# Swapping side chains on an antibody against the DnaA C-terminal domain

The target is the C-terminal domain of DnaA, the chromosomal replication initiator, from Cereibacter.

Target sequence: MTPEDLARAAEIRTRCHPVRIAEIVAEVAEATGWEPQEITGPRMFAGLVQARDLACFIARREGFSLTQIGNVLRRDHTTIVEALRREQRRRGGANAK

Starting antibody Fv, with its heavy chain (HC) and light chain (LC) each numbered sequentially: VH: QVQLQESGPGLVKPSETLSLTCTVSGFSVSDHAWHWVRQAPGKGLEWLGVINEEGTPRYNTPFTSRLTISVDTSKNQFSLKLSSVTAADTAVYYCARGDDNLFDHWGQGTLVTVSS VL: EIVLTQSPDFQSVTPKEKVTITCRASQSVDGLLHWYQQKPDQSPKLLIKHASTLESGIPSRFSGSGSGTDFTLTINSLEAEDAATYYCQQGFLMPLTFGQGTKLEIK

Here is the predicted structure of the unmutated complex.
């Protein structure tokens, strides 16, 4: 592969971020027993909110911006910040003894 | 007030199909997620599966080939069918409401015995 | 599959004493851990949801705590009617699972 081919592949991967974030949502949905449209939807069951927060956290950890995540989750970036803060608190509490 | 009532045969022969119905009152069956949970005599609780508001079932792994959960909205009921039963399927079977994957309403339970 | 291990399996307790039951998950369930009481020949009854939220109508002597993998149900002054089997249940990952149960008897 030429350096130009590698740069092109990276650019395509970056431009496909909505597809990858949607895959993260689908993977979380399958593991937690929610439907993907419930995770992106408005319901606020505690288990659903936790699944949604997890999806946000995984997407953020893969390098997606708050705005990119928010577009797929149908939420503004402030809401995504709160989801990430909740998930970080859960991980800190879960690992603290 | 929400009430759930299991009904069905209390005795089923090995290799046959166990069939139970849960009758729901106080809510529409289409507005909630509904679960089946069983308890073998002297043993703990075992989750069997759920059917969600959209009619999509999910089953516990050991039961995926034998278990069917379905909804009849006209009768406000949901049902369980468990095929190819053995003595190991003898248990008290409970229906339950579980919108957030927790069980806030339970039927009274019905004992199903699998015996020749 | 998330395994929930309760401790102890069985406990004989004097009325008015404090009782502590633990539930340990094989992996994090975040806070989606629920407690049920089952008296002999009865259906389970929800006591505590989301680790620490007391269900409506449950006496305040019951409390729950914990997060992640380690959870505790506490009965702060045991009453005779609290003789029952107690189960924890996780609602985070499919399949949903229960602990093996803790049976409380009154001395």
């Amino acid at each position: 592969m030429t350096p130009e081919d590698l740069a092109r592949a990276a650019e395509i991967r970056t431009r496909c971020h909505p597809v990858r974030i949607a895959e993260i949502v689908a993977e979380v949905a399958e593991a937690t027993g929610w439907e993907p449209q419930e995770i992106t939807g408005p319901r606020m069951f505690a288990g659903l909110v936790q699944a949604r927060d997890l999806a946000c956290f995984i997407a953020r950890r893969e390098g997606f911006s708050l705005t990119q995540i928010g577009n797929v989750l149908r939420r503004d970036h402030t809401t995504i910040v709160e989801a990430l803060r909740r998930e970080q608190r859960r991980r800190g509490g879960a690992n603290a003894k | 007030q929400v009430q759930l009532q299991e009904s069905g045969p209390g005795l089923v022969k090995p290799s046959e199909t166990l069939s139970l119905t849960c009758t729901v009152s106080g809510f529409s069956v289409s507005d909630h997620a509904w679960h089946w949970v069983r308890q073998a005599p002297g043993k703990g609780l075992e989750w069997l599966g759920v059917i969600n508001e959209e009619g999509t079932p999910r089953y516990n792994t050991p039961f995926t080939s034998r278990l069917t959960i379905s909804v009849d909205t006209s009768k406000n009921q949901f049902s369980l069918k468990l095929s190819s039963v053995t003595a190991a399927d003898t248990a008290v079977y409970y229906c339950a409401r579980g919108d957030d994957n927790l069980f806030d309403h339970w039927g009274q339970g019905t004992l199903v015995t699998v015996s020749s | 599959e998330i395994v929930l291990t309760q401790s102890p399996d069985f406990q004989s307790v004097t009325p008015k004493e404090k009782v502590t039951i633990t539930c340990r998950a094989s992996q994090s369930v975040d806070g989606l851990l629920h407690w049920y009481q089952q008296k002999p020949d009865q259906s389970p009854k929800l006591l505590i949801k989301h680790a620490s939220t007391l269900e409506s109508g449950i006496p305040s002597r019951f409390s729950g705590s914990g997060s992640g993998t380690d959870f505790t149900l506490t009965i702060n002054s045991l009453e005779a009617e609290d003789a029952a089997t107690y189960y924890c249940q996780q609602g985070f990952l499919m399949p949903l699972t229960f602990g093996q149960g803790t049976k409380l008897e009154i001395k």

Every structure here is computed, and every statement about binding is a prediction drawn from a modeled interface, not a measurement.

## Trial 1: HC D100→V

The swap HC D100→V, in CDR-H3, is predicted to weaken binding severely. The aspartate rests against target F45 and hydrogen-bonds to the backbone of target A46 and G47. Valine's side chain cannot make those bonds, a likely reason for the loss, though the variant has no reliable modeled position to inspect. The starting design remains the running best.

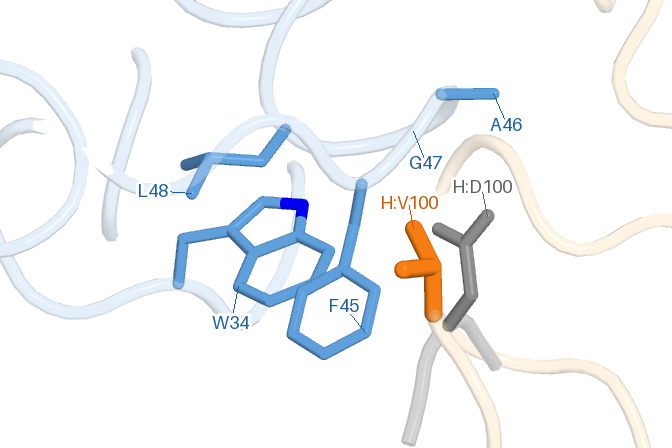
HC D100→V laid onto the earlier design's pose near target F45, A46 and G47, with the old side chain gray, the new one orange and target residues blue. In every panel, a dashed line is a polar contact in that particular model; some don't hold up in repeat predictions, and the text doesn't count them.

## Trial 2: LC L32→M and LC L93→R

With LC L32→M and LC L93→R together, predicted affinity falls sharply. LC L32, in CDR-L1, lies against target A46, G47 and Q50, while LC L93, in CDR-L3, covers target A31 and T32. A more flexible methionine or a charged arginine may suit these patches poorly, but the variant cannot be placed with confidence, and neither swap can be blamed alone. Both are dropped.

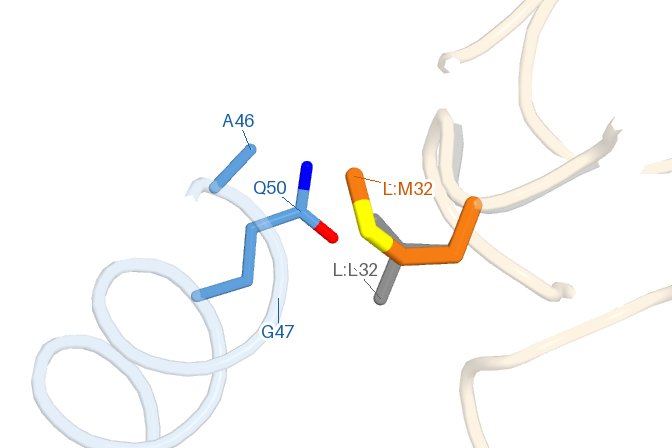
LC L32→M beside target A46, G47 and Q50.

## Trial 3: HC A33→R

In CDR-H1, HC A33→R is predicted to strengthen binding. Alanine makes no consistent contact, whereas arginine reaches far enough to hydrogen-bond to the backbone of target G33 and lean on target W34. A close approach between two negative charges, HC E54 and target E35, also disappears. The added reach plausibly explains the gain, and this variant becomes the running best.

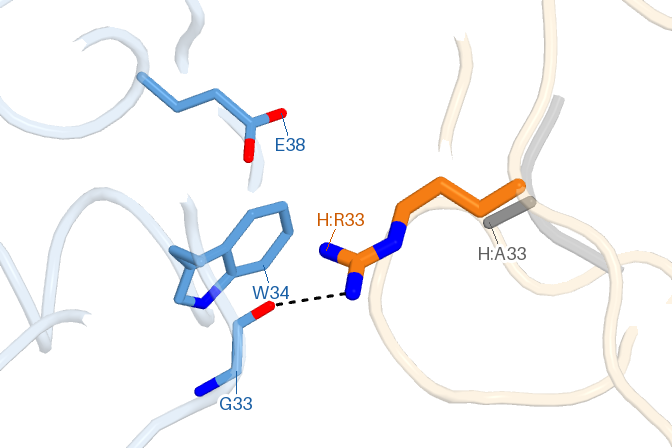
HC A33→R with target G33, W34 and E38.

## Trial 4: HC T56→F

HC T56→F, in CDR-H2, is predicted to be tolerated, with no real gain. Threonine only grazes target E35, and phenylalanine packs against it. Nearby, HC R33 gains a salt bridge to target E38, and HC R58 trades its hydrogen bond to the backbone of target G33 for bonds to the backbone of target A29 and E30. The extra contacts bring no clear benefit, so threonine stays.

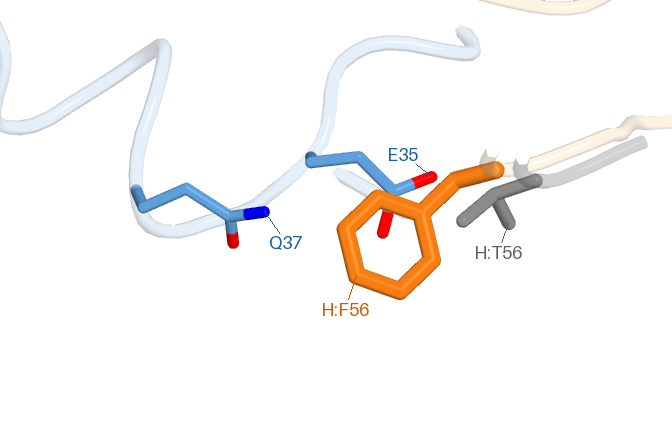
HC T56→F next to target E35 and Q37.

## Trial 5: LC G31→N

Predicted affinity holds steady with LC G31→N in CDR-L1. Glycine hardly meets target Q50, while asparagine hydrogen-bonds to it, and HC D100 picks up contact with target A46. A new bond between polar groups may do little more than replace their bonds to water. The running best is unchanged.

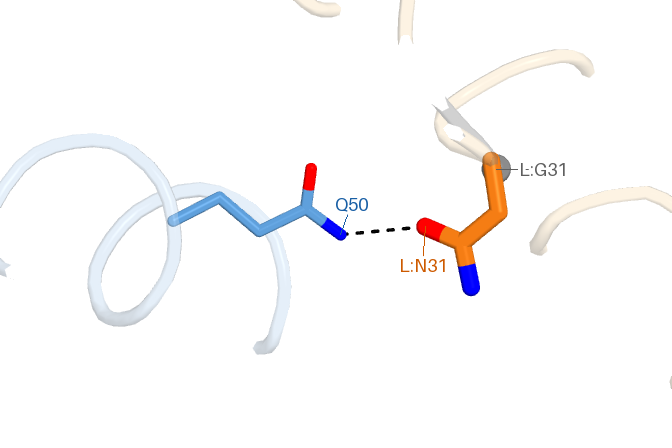
LC G31→N near target Q50.

## Trial 6: HC R33→T and LC G31→R

Pairing HC R33→T with LC G31→R is predicted to be harmless overall. Threonine gives up the arginine's contacts with target G33 and W34, the new LC arginine finds no lasting partner, and HC R58 loses its salt bridge to target E30. The contacts do not explain why these losses cost so little. Neither swap is carried forward.

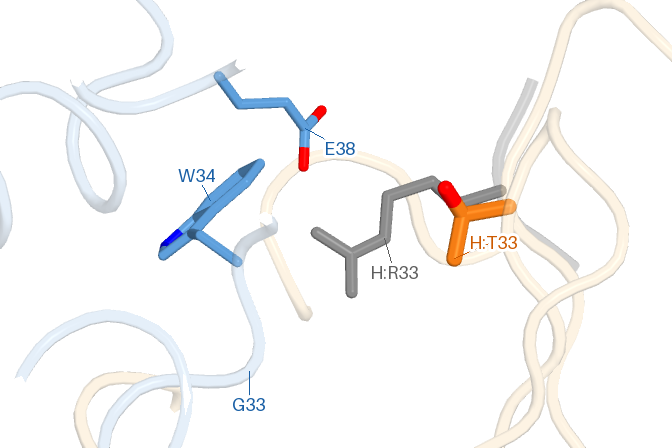
HC R33→T alongside target G33, W34 and E38.

## Trial 7: HC D100→F

HC D100→F is predicted to be highly damaging. An aromatic ring might seem a good partner for target F45, but modeling yields no trustworthy complex. Like valine, phenylalanine lacks the oxygens that bond to the backbone of target A46 and G47, which suggests that nonpolar packing cannot replace those bonds. The aspartate stays.

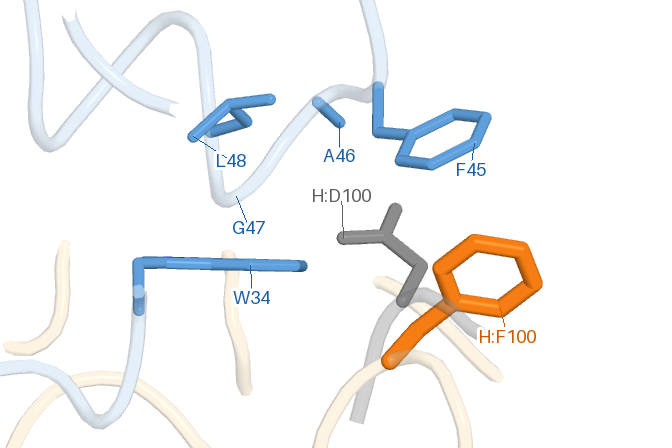
HC D100→F near target W34, F45, A46 and G47.

## Trial 8: HC T56→K and LC L93→F

Together, HC T56→K and LC L93→F are predicted to boost binding. Lysine packs against target E35 and adds a salt bridge to it, which neither threonine nor phenylalanine can offer. On the light chain, phenylalanine keeps the leucine's contact with target A31, and neighboring LC F92 gains packing on target T32 and A51. Either swap could be responsible, and both join HC R33 in the running best.

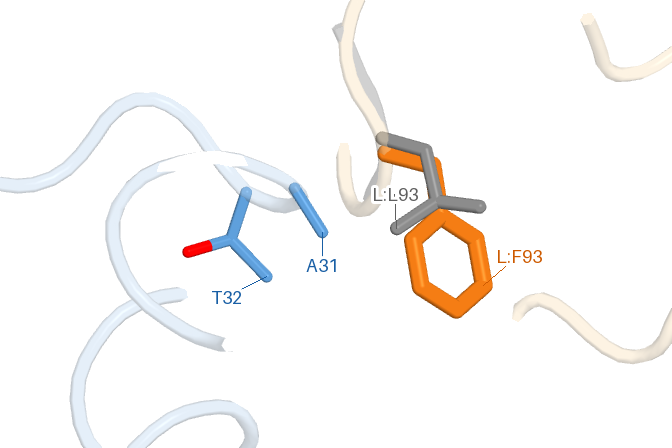
LC L93→F beside target A31 and T32.

## Trial 9: HC R33→G and HC K56→S

Predicted affinity falls with HC R33→G and HC K56→S. Glycine loses the arginine's hold on target G33 and W34, and serine merely brushes target E35, with no salt bridge. The shorter residues seem unable to span the gap, although their separate costs are unknown. The running best keeps arginine and lysine.

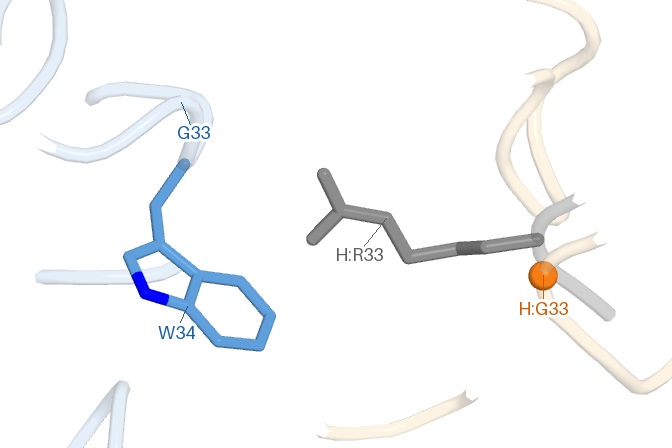
HC R33→G with target G33 and W34.

## Trial 10: HC R33→A and HC P57→T

The combination of HC R33→A and HC P57→T is predicted to be harmful. Alanine forfeits the contacts with target G33 and W34. Neither proline nor threonine at HC 57 steadily engages the target, yet adjacent HC K56 loses its salt bridge to target E35. The proline may help hold CDR-H2 in shape, but this pair cannot establish that. Both swaps are discarded.

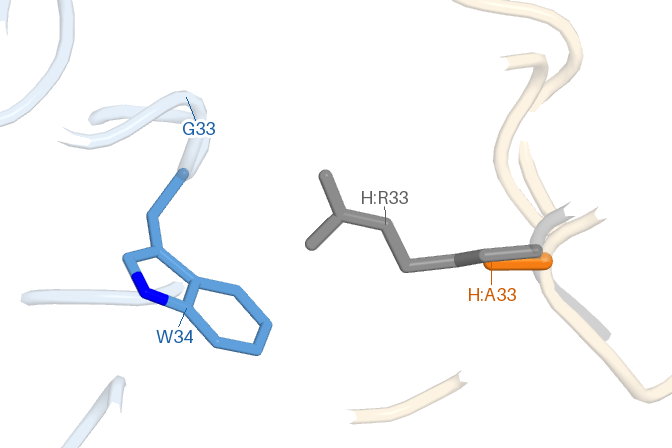
HC R33→A near target G33 and W34.

## Trial 11: LC F92→P

LC F92→P, in CDR-L3, is predicted to be tolerated. The ring lies across target T32, Q50, A51 and L54, whereas proline only skims target A31, T32 and Q50. LC L32 also loses its packing on target G47, as does LC F93 on target A31. The thinner contacts leave the unchanged prediction unexplained, and phenylalanine is retained.

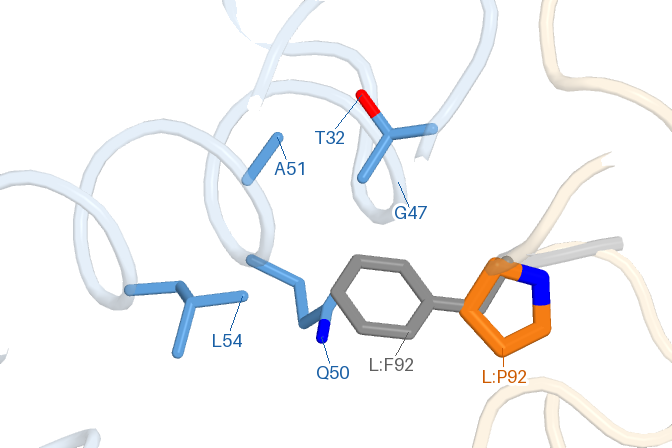
LC F92→P among target T32, Q50, A51 and L54.

## Trial 12: LC L32→W

On its own, LC L32→W is predicted to diminish binding greatly. Leucine fits against target A46, G47 and Q50, where small residues let it approach the helix closely. Tryptophan may be too bulky, though there is no dependable structure to confirm it. A need for leucine's particular shape would also fit the methionine pair in trial 2. Leucine stays.

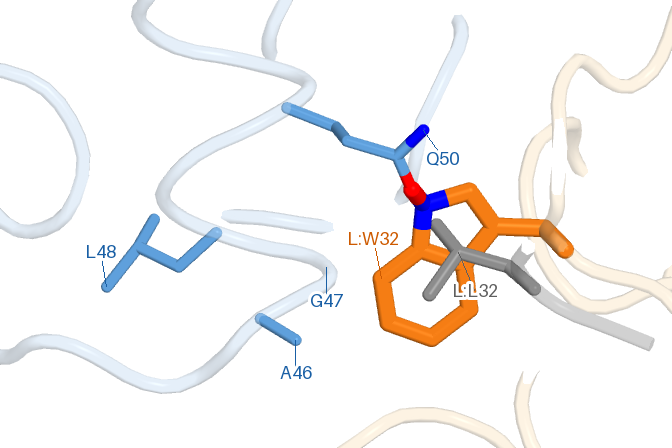
LC L32→W beside target A46, G47, L48 and Q50.

## Trial 13: LC D30→E and LC M94→F

LC D30→E with LC M94→F leaves predicted affinity about level. Glutamate preserves the salt bridge to target R90, but stops packing on target Q50 and comes close to the like charge of target E87. Phenylalanine keeps the backbone hydrogen bond to target A31 and the contact with target G33, while adding target T32. Gains and losses may cancel, and neither swap is kept.

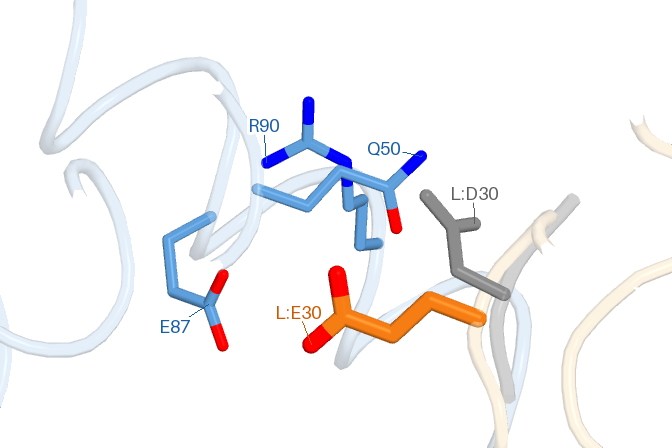
LC D30→E with target Q50, E87 and R90.

## Trial 14: LC M94→S

LC M94→S is predicted to be harmless. The bond to target A31 runs from backbone to backbone and survives, probably explaining why such different side chains are accepted here. Packing shifts from target G33 to T32. Among other small adjustments, HC R33 exchanges its bond to target G33 for a salt bridge with target E38. The running best keeps methionine.

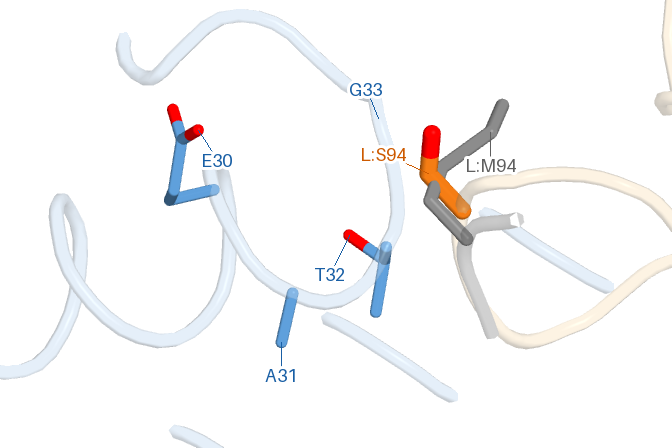
LC M94→S near target A31, T32 and G33.

## Trial 15: LC V29→G

Predicted affinity rises with LC V29→G in CDR-L1. Valine scarcely reaches target Q50, but after the swap the backbones of both LC G29 and LC D30 hydrogen-bond to it. HC D100 also gains packing on target A46. Glycine's freedom may let the loop settle into a better position, and the swap is kept.

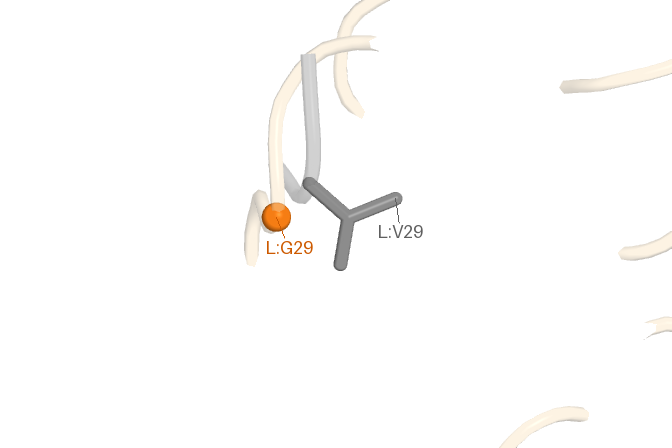
A close-up of LC V29→G.

## The resulting design

The overall best carries HC A33→R, HC T56→K, LC V29→G and LC L93→F. It is predicted to bind far more strongly than the starting design, and its interface is modeled with confidence.

Its sequence: VH: QVQLQESGPGLVKPSETLSLTCTVSGFSVSDHRWHWVRQAPGKGLEWLGVINEEGKPRYNTPFTSRLTISVDTSKNQFSLKLSSVTAADTAVYYCARGDDNLFDHWGQGTLVTVSS VL: EIVLTQSPDFQSVTPKEKVTITCRASQSGDGLLHWYQQKPDQSPKLLIKHASTLESGIPSRFSGSGSGTDFTLTINSLEAEDAATYYCQQGFFMPLTFGQGTKLEIK

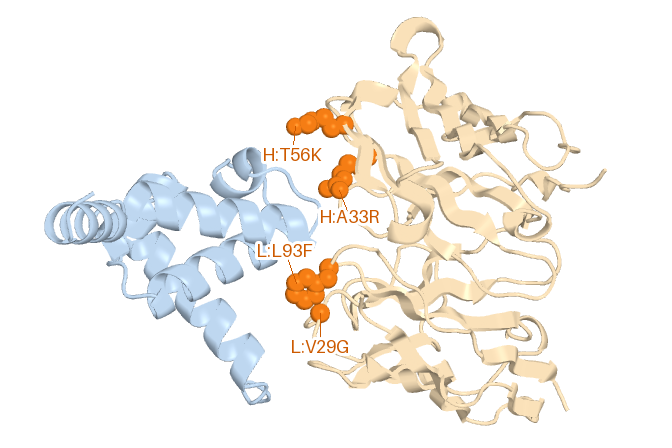
The whole complex, with the target pale blue, the binder pale orange and side chains that differ from the start as orange spheres.

## What this target wants from a binder

The predictions are least forgiving around target F45 to Q50. They favor aspartate at HC 100, bonding to the backbone of target A46 and G47, and leucine at LC 32, packed against the same helix. Glycine at LC 29 is favored too, apparently because it lets the loop's backbone reach target Q50.

Around target G33 to E35, the predictions favor long, positive side chains: arginine at HC 33 and lysine at HC 56, beside the untested HC R58. That support has limits, since the lysine is never tested alone and one pair of swaps removes HC R33 at no clear cost.

CDR-L3 covers target A31 and T32 with more latitude. Phenylalanine at LC 93 belongs to a favorable pair, LC 92 accepts proline, and LC 94 seems to work mainly through its backbone.

The predictions argue against hydrophobic replacements at HC 100, a bulky ring at LC 32, methionine at LC 32 combined with arginine at LC 93, and shortening HC 33 and HC 56 together.